Q: The target is a DUF35 domain-containing protein from Actinomycetes.

Target sequence: MAYLSPELFATTDPLRLAGSRCLNCGHVHFPPGEQCPNCAEGESRRFALPEHGVVWTWTVQRFAPKAPYVVADEGFMPFAVGYVDLDCVLVESVLLGPLDKLSIGTPVRLVSCQLGGSDDMQSYAFSA

Starting minibinder: MTFPKYPSEDGLRVIRTLYDADGNVLQDPLPVPPATVSGDTVTFDTDQSKAILEILKRMVPDIDEVDLKYDLYYNGRLIDSDTETIDLN

This is the structural model for those sequences.
């Protein structure tokens, strides 16, 4: 077991996220699923999403320190989270790369991301 | 979660802020896409947000409960707010 929430992935080698496309209205959505969120009657079909996109919006994820002076060290630095525009769908993701280089429209690509801890779990992120 | 319908989708913005159980900001305000506009409502699907929060729990120490506050703006004007609480335990 290597990936957290394995239902989000079409494949893990090579790494591809899964989305779904409504067979009735054509709406693409993430997370993947059998019910179309855009129309009441649509069923959706799973497919592999593109691995390249651009930053649509982003913000800073802060750590919630237990004390007021928990200043970032190597494990607690603020990092970026946002939405990536894959053309067919917007995907929320951790964004890797220097914060001062991120902007709307910055090209990013899908990468695996080690989550830490003793269980060696991985997930996805998008990297500039 | 849903918001009442407004006259036009043009100029609609949804801004999400995350708070911990003590009311501290965990994630600065983020413009997010609305999930669905249907009839007289704007609906936002929190399933994607729940998935990303499980990832963030592994990266950020001791997140147990998160409030997702959604602010709906029309042409720059705050017209509604709603909050959903997500338990990550």
């Amino acid at each position: 077991m290597a990936y957290l929430s394995p239902e989000l992935f079409a494949t893990t080698d090579p790494l591809r996220l899964a989305g779904s496309r409504c067979l009735n209205c054509g709406h693409v959505h993430f997370p993947p699923g059998e019910q179309c969120p855009n129309c009441a009657e649509g069923e959706s079909r799973r497919f592999a999403l593109p691995e390249h996109g651009v930053v649509w919006t982003w913000t800073v994820q802060r750590f919630a320190p237990k004390a007021p002076y928990v200043v970032a060290d190597e494990g607690f630095m603020p990092f970026a989270v946002g939405y990536v525009d894959l053309d067919c769908v917007l995907v929320e993701s951790v964004l890797l790369g220097p914060l001062d280089k991120l902007s709307i429209g910055t090209p990013v690509r899908l990468v695996s991301c080690q989550l830490g801890g003793s269980d060696d779990m991985q997930s996805y992120a998008f990297s500039a | 979660m849903t918001f009442p319908k407004y006259p036009s989708e043009d100029g609609l913005r949804v801004i999400r802020t995350l708070y911990d159980a003590d009311g501290n900001v965990l994630q600065d305000p983020l413009p997010v896409p609305p999930a669905t506009v249907s009839g007289d409502t704007v609906t936002f699907d929190t399933d994607q947000s729940k998935a990303i929060l499980e990832i963030l729990k592994r990266m950020v120490p001791d997140i147990d409960e998160v409030d997702l506050k959604y602010d709906l703006y029309y042409n720059g004007r705050l017209i509604d707010s709603d909050t959903e609480t997500i338990d990550l335990n």

All structures and changes in binding here are predictions, not measurements. What does E54W do in the binder's helix?

A: Predicted binding stays about the same. Glutamate and tryptophan both only graze the target's L4, so the large ring seems to find little to hold.

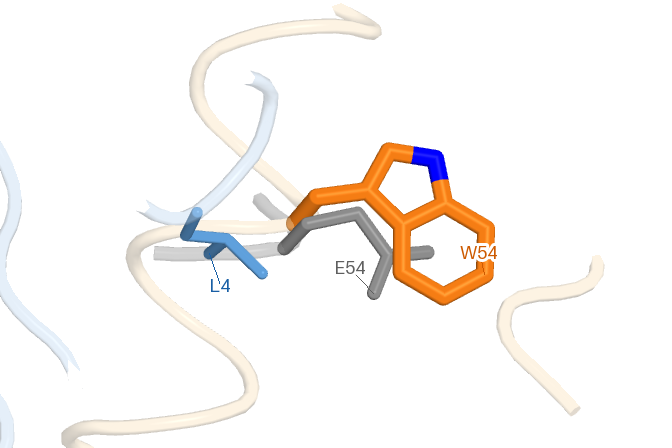
E54W beside the target's L4, with the old side chain gray, the new one orange and target residues blue. The close-ups each come from a single predicted structure, whose polar contacts are dashed; only those that persist from model to model count as bonds in the text.

Q: And P31I, in the binder's long loop?

A: It is expected to make little difference. Isoleucine keeps proline's side-chain contact and backbone hydrogen bond with the target's T57, and reaching neighboring W56 brings no evident benefit.

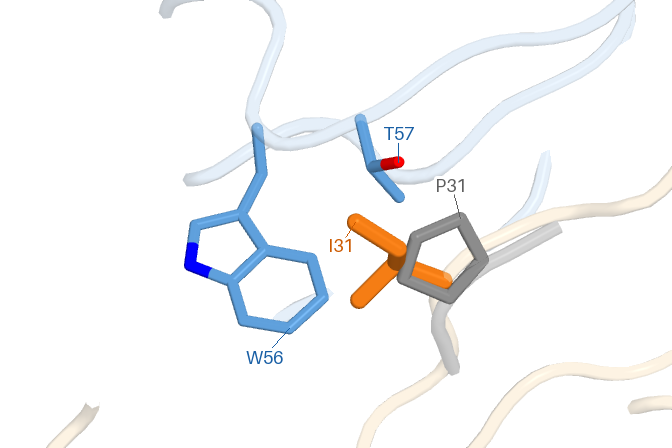
P31I with the target's W56 and T57.

Q: What about D28E and D62Y in the loops, with I55M in the helix?

A: Together they leave predicted binding level. E28 preserves the backbone hydrogen bonds to the target's T59 and V60 and the salt bridge to its R62. M55 trades the target's Y124 for V94 and L115, while Y62 adds a hydrogen bond to the backbone of target A64. The binder's M59 loses target L115, so gains and losses may cancel.

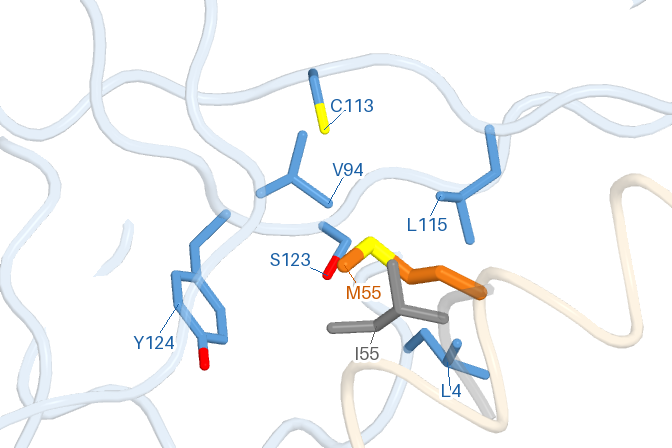
I55M among the target's L4, V94, L115, S123 and Y124.

Q: How does a variant with P33G in the long loop and I52M and M59L in the helix fare?

A: No real change is predicted. Glycine gives up most of proline's contact with the target's W56, Y83 and L90. Both helix swaps stay hydrophobic and keep their partners, M52 against the target's E92 and S93, and L59 against its F79 and L115.

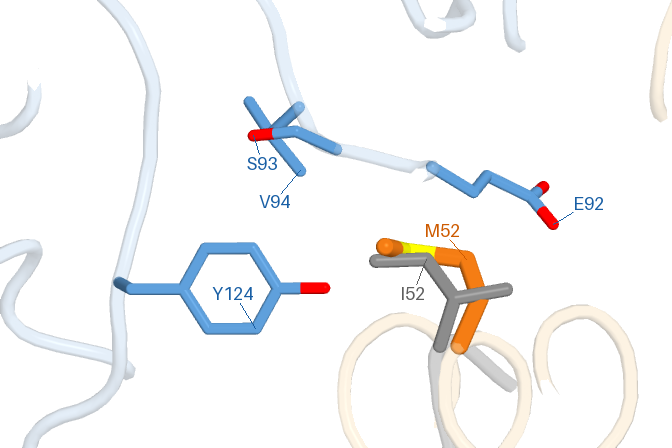
I52M with the target's E92, S93, V94 and Y124.

Q: What happens with V32T, in the long loop?

A: The swap is expected to be neutral. Threonine has nearly valine's shape and rests against the target's Y83 as valine does, so a hydroxyl appears acceptable here.

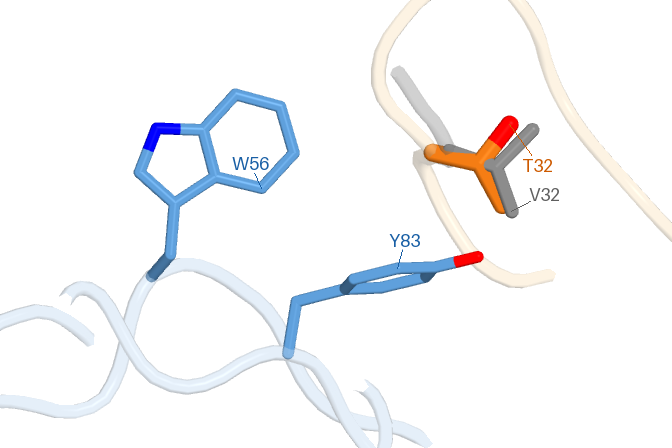
V32T near the target's W56 and Y83.

Q: And P33V, next door?

A: This variant is predicted to bind more weakly. Valine still meets the target's W56 and L90 but loses Y83. That alone is a poor explanation, since the glycine variant sheds more contact and holds level. Perhaps a branched side chain suits this stretch of backbone badly.

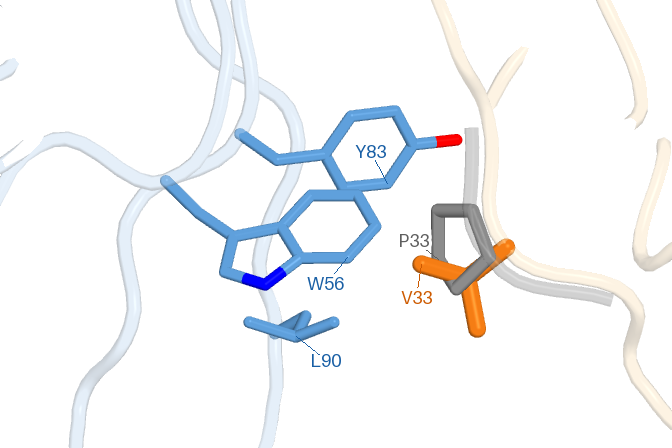
P33V with the target's W56, Y83 and L90.

Q: What comes of combining R16N in the first strand, L30A in the long loop and I55N in the helix?

A: The combination is expected to hurt. N16 loses arginine's salt bridge to the target's E92. Where L30 lies across the target's T57, W58, T59, G82 and Y83, alanine reaches only T59. Polar N55 leaves the target's S123 and Y124 for L115. The binder also shifts, losing backbone hydrogen bonds from its L26 and P29. Any of these swaps could be responsible.

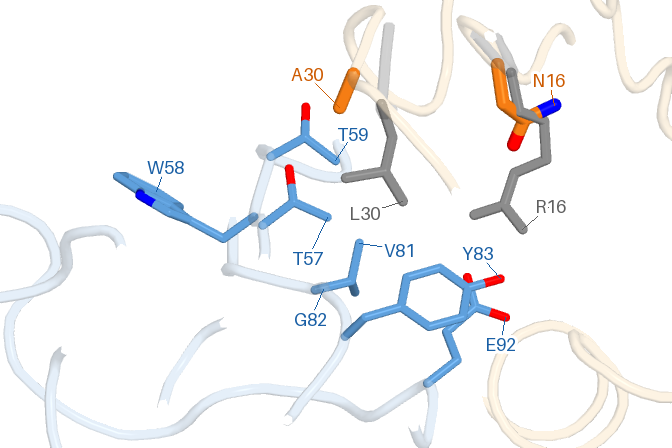
L30A and R16N with target residues including T57, W58, T59, Y83 and E92.

Q: What does V32W do?

A: Weaker binding is predicted. Tryptophan keeps contact with the target's Y83 and even hydrogen-bonds to it, but the binder's P31 loses its backbone bond to target T57, and its L30 loses target G82. Since valine-sized threonine is tolerated, the bulk probably pushes the loop out of position.

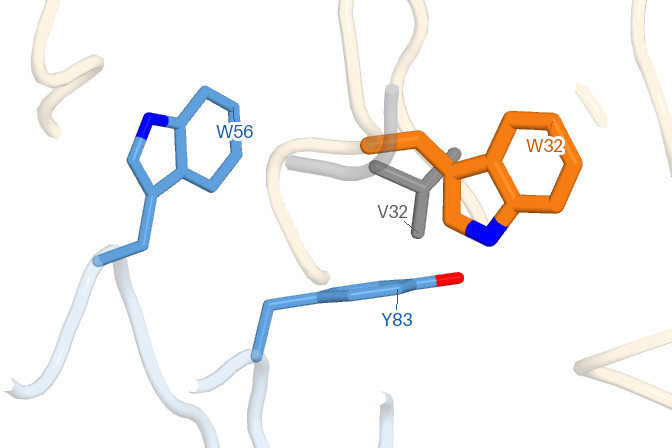
V32W beside the target's W56 and Y83.

Q: What about L26F, earlier in that loop?

A: This variant is predicted to bind more tightly, and it becomes the working design. The backbone hydrogen bonds to the target's Q61 and R62 remain, while the side-chain contact moves from A64 to Q61. A flat ring may cover that glutamine better than leucine can.

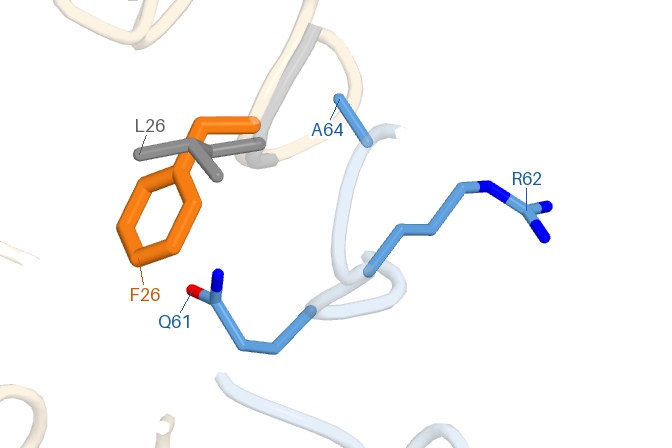
L26F with the target's Q61, R62 and A64.

Q: How does P31K fare on that background?

A: Predicted binding hardly moves, so the working design is unchanged. Lysine leans on the target's W56 instead of T57 and keeps the backbone hydrogen bond to T57. As with isoleucine, that bond seems to matter more than the side chain.

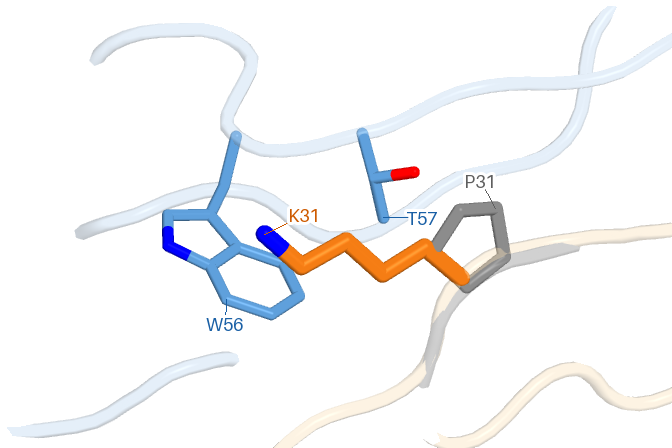
P31K with the target's W56 and T57.

Q: And P61G, just past the binder's helix?

A: It is expected neither to help nor to hurt. Proline touches the target's F63, whereas glycine has no lasting contact, which suggests that this contact contributes little.

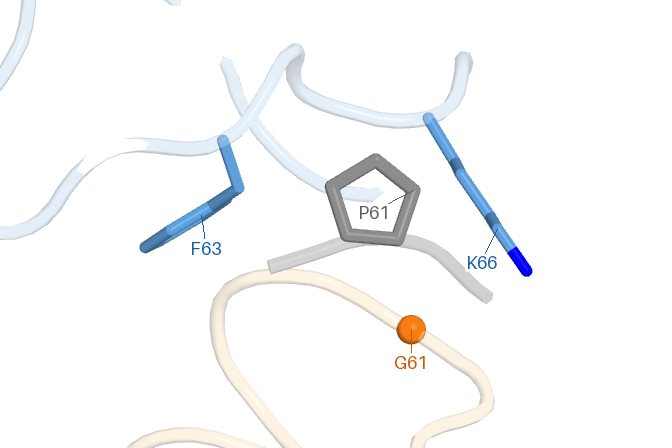
P61G near the target's F63 and K66.

Q: What if P31K comes with D20N in the first strand and D62L in the loop after the helix?

A: Together they are expected to help, and all three enter the working design. N20 hydrogen-bonds to the backbone of target A64, which aspartate only brushes; unlike aspartate, an amide can donate such a bond. L62 exchanges a glancing contact with the target's K66 for packing against Y69. The binder's D22 also gains a hydrogen bond to the backbone of target A67, and its F26 reaches target A64. K31 sits as it does alone, when it is neutral, so the other swaps probably matter more, though neither is isolated.

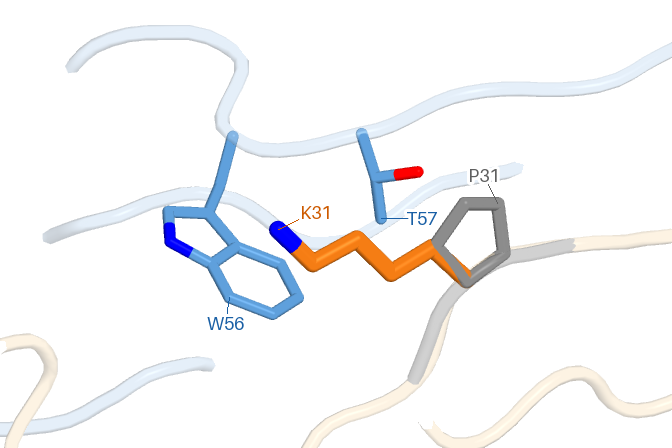
P31K, one swap of this variant, beside the target's W56 and T57.

Q: What does Q27V do in the long loop?

A: It is predicted to weaken binding. Glutamine lies against the target's T59 and Q61 and hydrogen-bonds to Q61, while short, nonpolar valine only touches Q61. The bonds from the binder's N20 and D22 to the target backbone also disappear, so Q27 may steady this whole region.

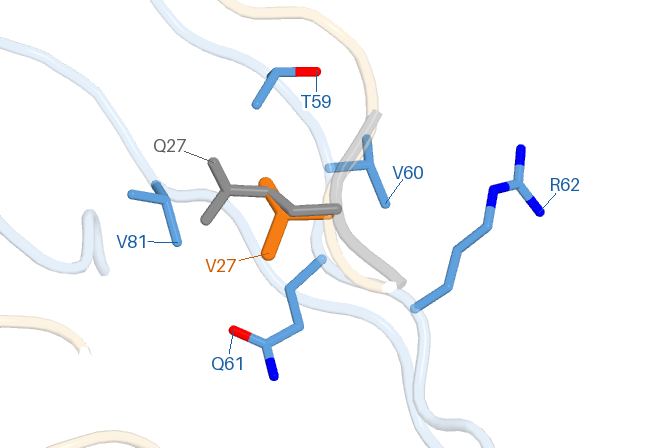
Q27V with the target's T59, V60, Q61, R62 and V81.

Q: And S49T, in the helix?

A: Binding is predicted to stay much as it is. Threonine hydrogen-bonds to the target's E92, which serine scarcely reaches. An extra hydrogen bond can yield little, perhaps because water already serves both partners.

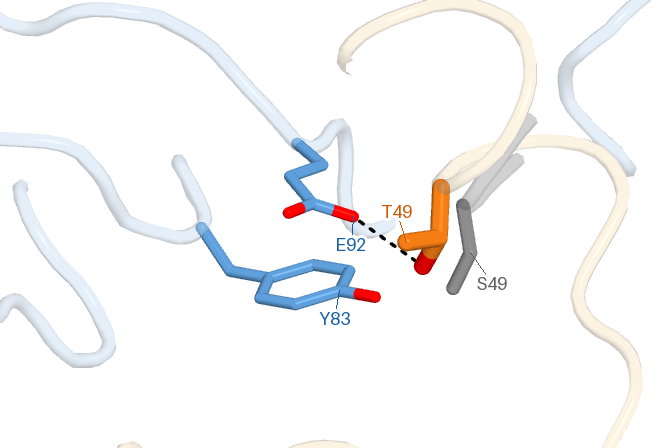
S49T near the target's Y83 and E92.

Q: What about I52V, a turn further along?

A: No appreciable effect is expected. The smaller valine keeps contact with the target's E92 and lets go of S93. Together with the earlier methionine variant, this suggests some freedom in hydrophobic size.

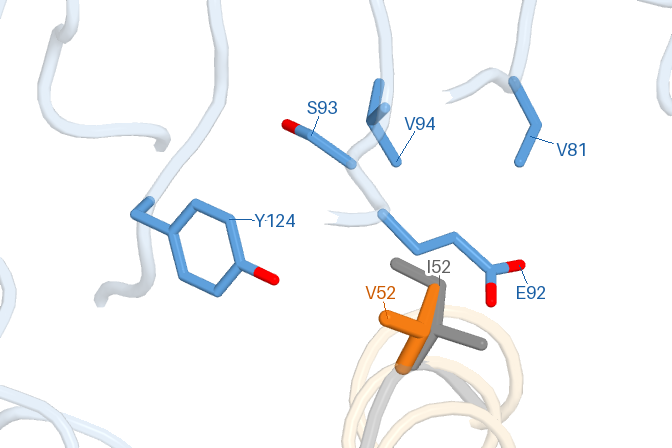
I52V with the target's V81, E92, S93, V94 and Y124.

Q: How does A21E, just after the first strand, fare with S49T and L56V in the helix?

A: The variant is predicted to bind about as well as the working design. E21 forms a salt bridge with the target's K66, which alanine only skims, and T49 again bonds to target E92. V56 keeps leucine's contact with the target's F79 and adds Q61. However, the binder's R58 and M59 lose target M121 and L115 respectively, possibly offsetting the gains.

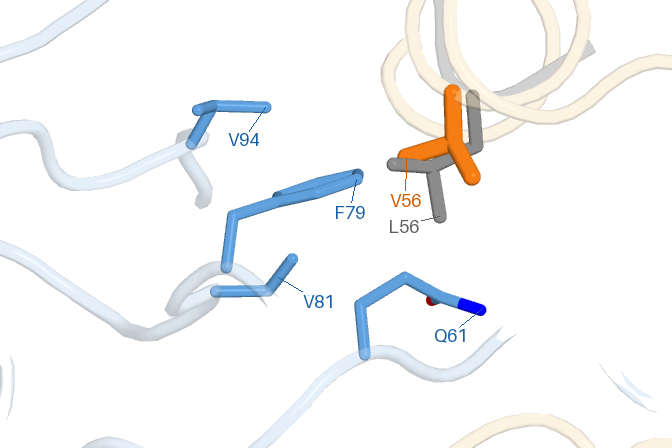
L56V with the target's Q61, F79, V81 and V94.

Q: What about M1L at the binder's N-terminus, with K31R and I55M?

A: This set is expected to hurt. Neither residue at position 1 makes steady contact, R31 keeps lysine's contacts with the target's W56 and T57, and M55 adds target L4 to S123 and Y124. Those local contacts don't explain the result. Farther off, the binder's D22 loses the target's K66 and A67, and its F26 loses A64, which may matter.

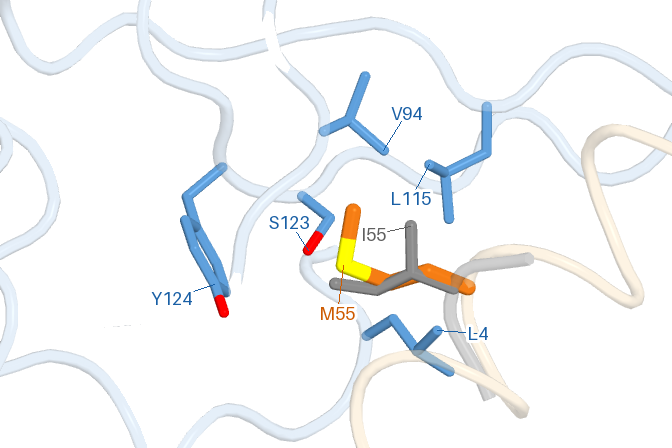
I55M with the target's L4, V94, L115, S123 and Y124.

Q: And M1L with E54L and M59L in the helix?

A: The prediction is weaker binding. L1 again has no steady contact, and L54, like glutamate, only skirts the target near L4. L59 holds the target's F79 and L115 but loses methionine's contact with V94, and the binder's D22 again loses its bond to target A67. M59L also appears in a neutral variant and M1L never appears alone, so the cause stays open.

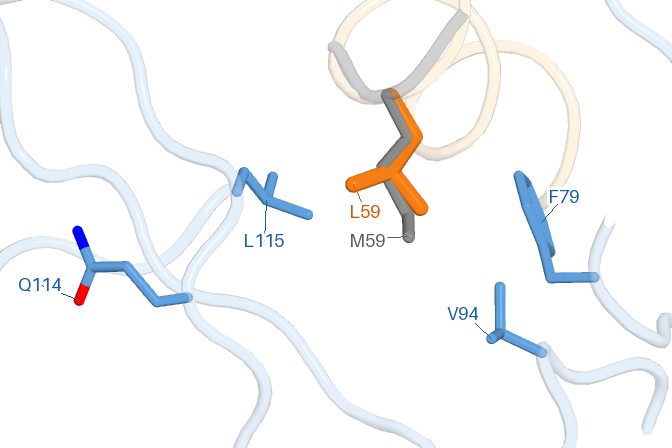
M59L with the target's F79, V94, Q114 and L115.

Q: What happens with K5F near the N-terminus, D28I in the long loop and R58L in the helix?

A: This variant is predicted to bind far more weakly. Position 5 has no steady contact either way. I28 meets the target's Q61 and F79, forfeiting the backbone bonds to T59 and V60 and the salt bridge to R62. L58 retains target L115 but loses L4, M121 and the salt bridge to D119. The binder's N20 and D22 lose their hydrogen bonds too. Removing charged anchors and disrupting the loop's backbone pairing is a plausible cause, though the swaps' shares cannot be separated.

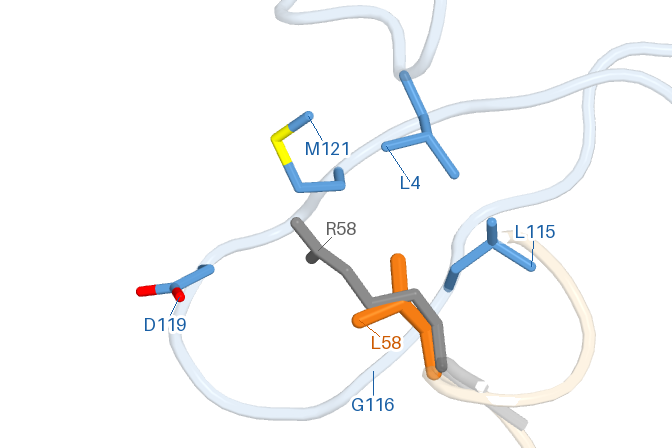
R58L with the target's L4, L115, G116, D119 and M121.

Q: Which design comes out best overall?

A: The working design carrying D20N, L26F, P31K and D62L. It is predicted to bind more tightly than the start, with a confidently modelled interface.

Final sequence: MTFPKYPSEDGLRVIRTLYNADGNVFQDPLKVPPATVSGDTVTFDTDQSKAILEILKRMVPLIDEVDLKYDLYYNGRLIDSDTETIDLN

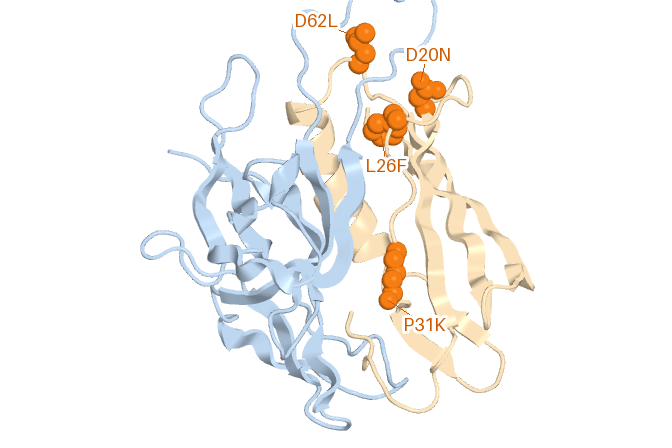
The final complex, with the target pale blue, the binder pale orange and side chains that differ from the start as orange spheres.

Q: What does this target want from a binder?

A: The predictions favor a loop, binder positions 26 to 31, whose backbone hydrogen-bonds along the target from T57 to R62. Single swaps support an aromatic ring at 26, hydrogen-bonding glutamine at 27, a compact residue at 32 and proline over valine at 33, while position 31 accepts varied side chains. Combined swaps suggest keeping an acid at 28 for target R62, leucine at 30, and arginines at 16 and 58 for target E92 and D119. They also favor the variant with an amide at 20 and leucine at 62, beside the target's A64 to Y69 loop.

In the modelled helix, the binder's Q48 bonds to the target backbone, and hydrophobic side chains at 52, 55, 56 and 59 cover a surface that includes the target's F79, V94, L115 and Y124. The predictions argue against bulk at 32, valine at 27 or 33, and replacing the charges at 28 and 58 together with hydrophobic residues. Above all, they disfavor adding a contact at the cost of the long loop's backbone pairing.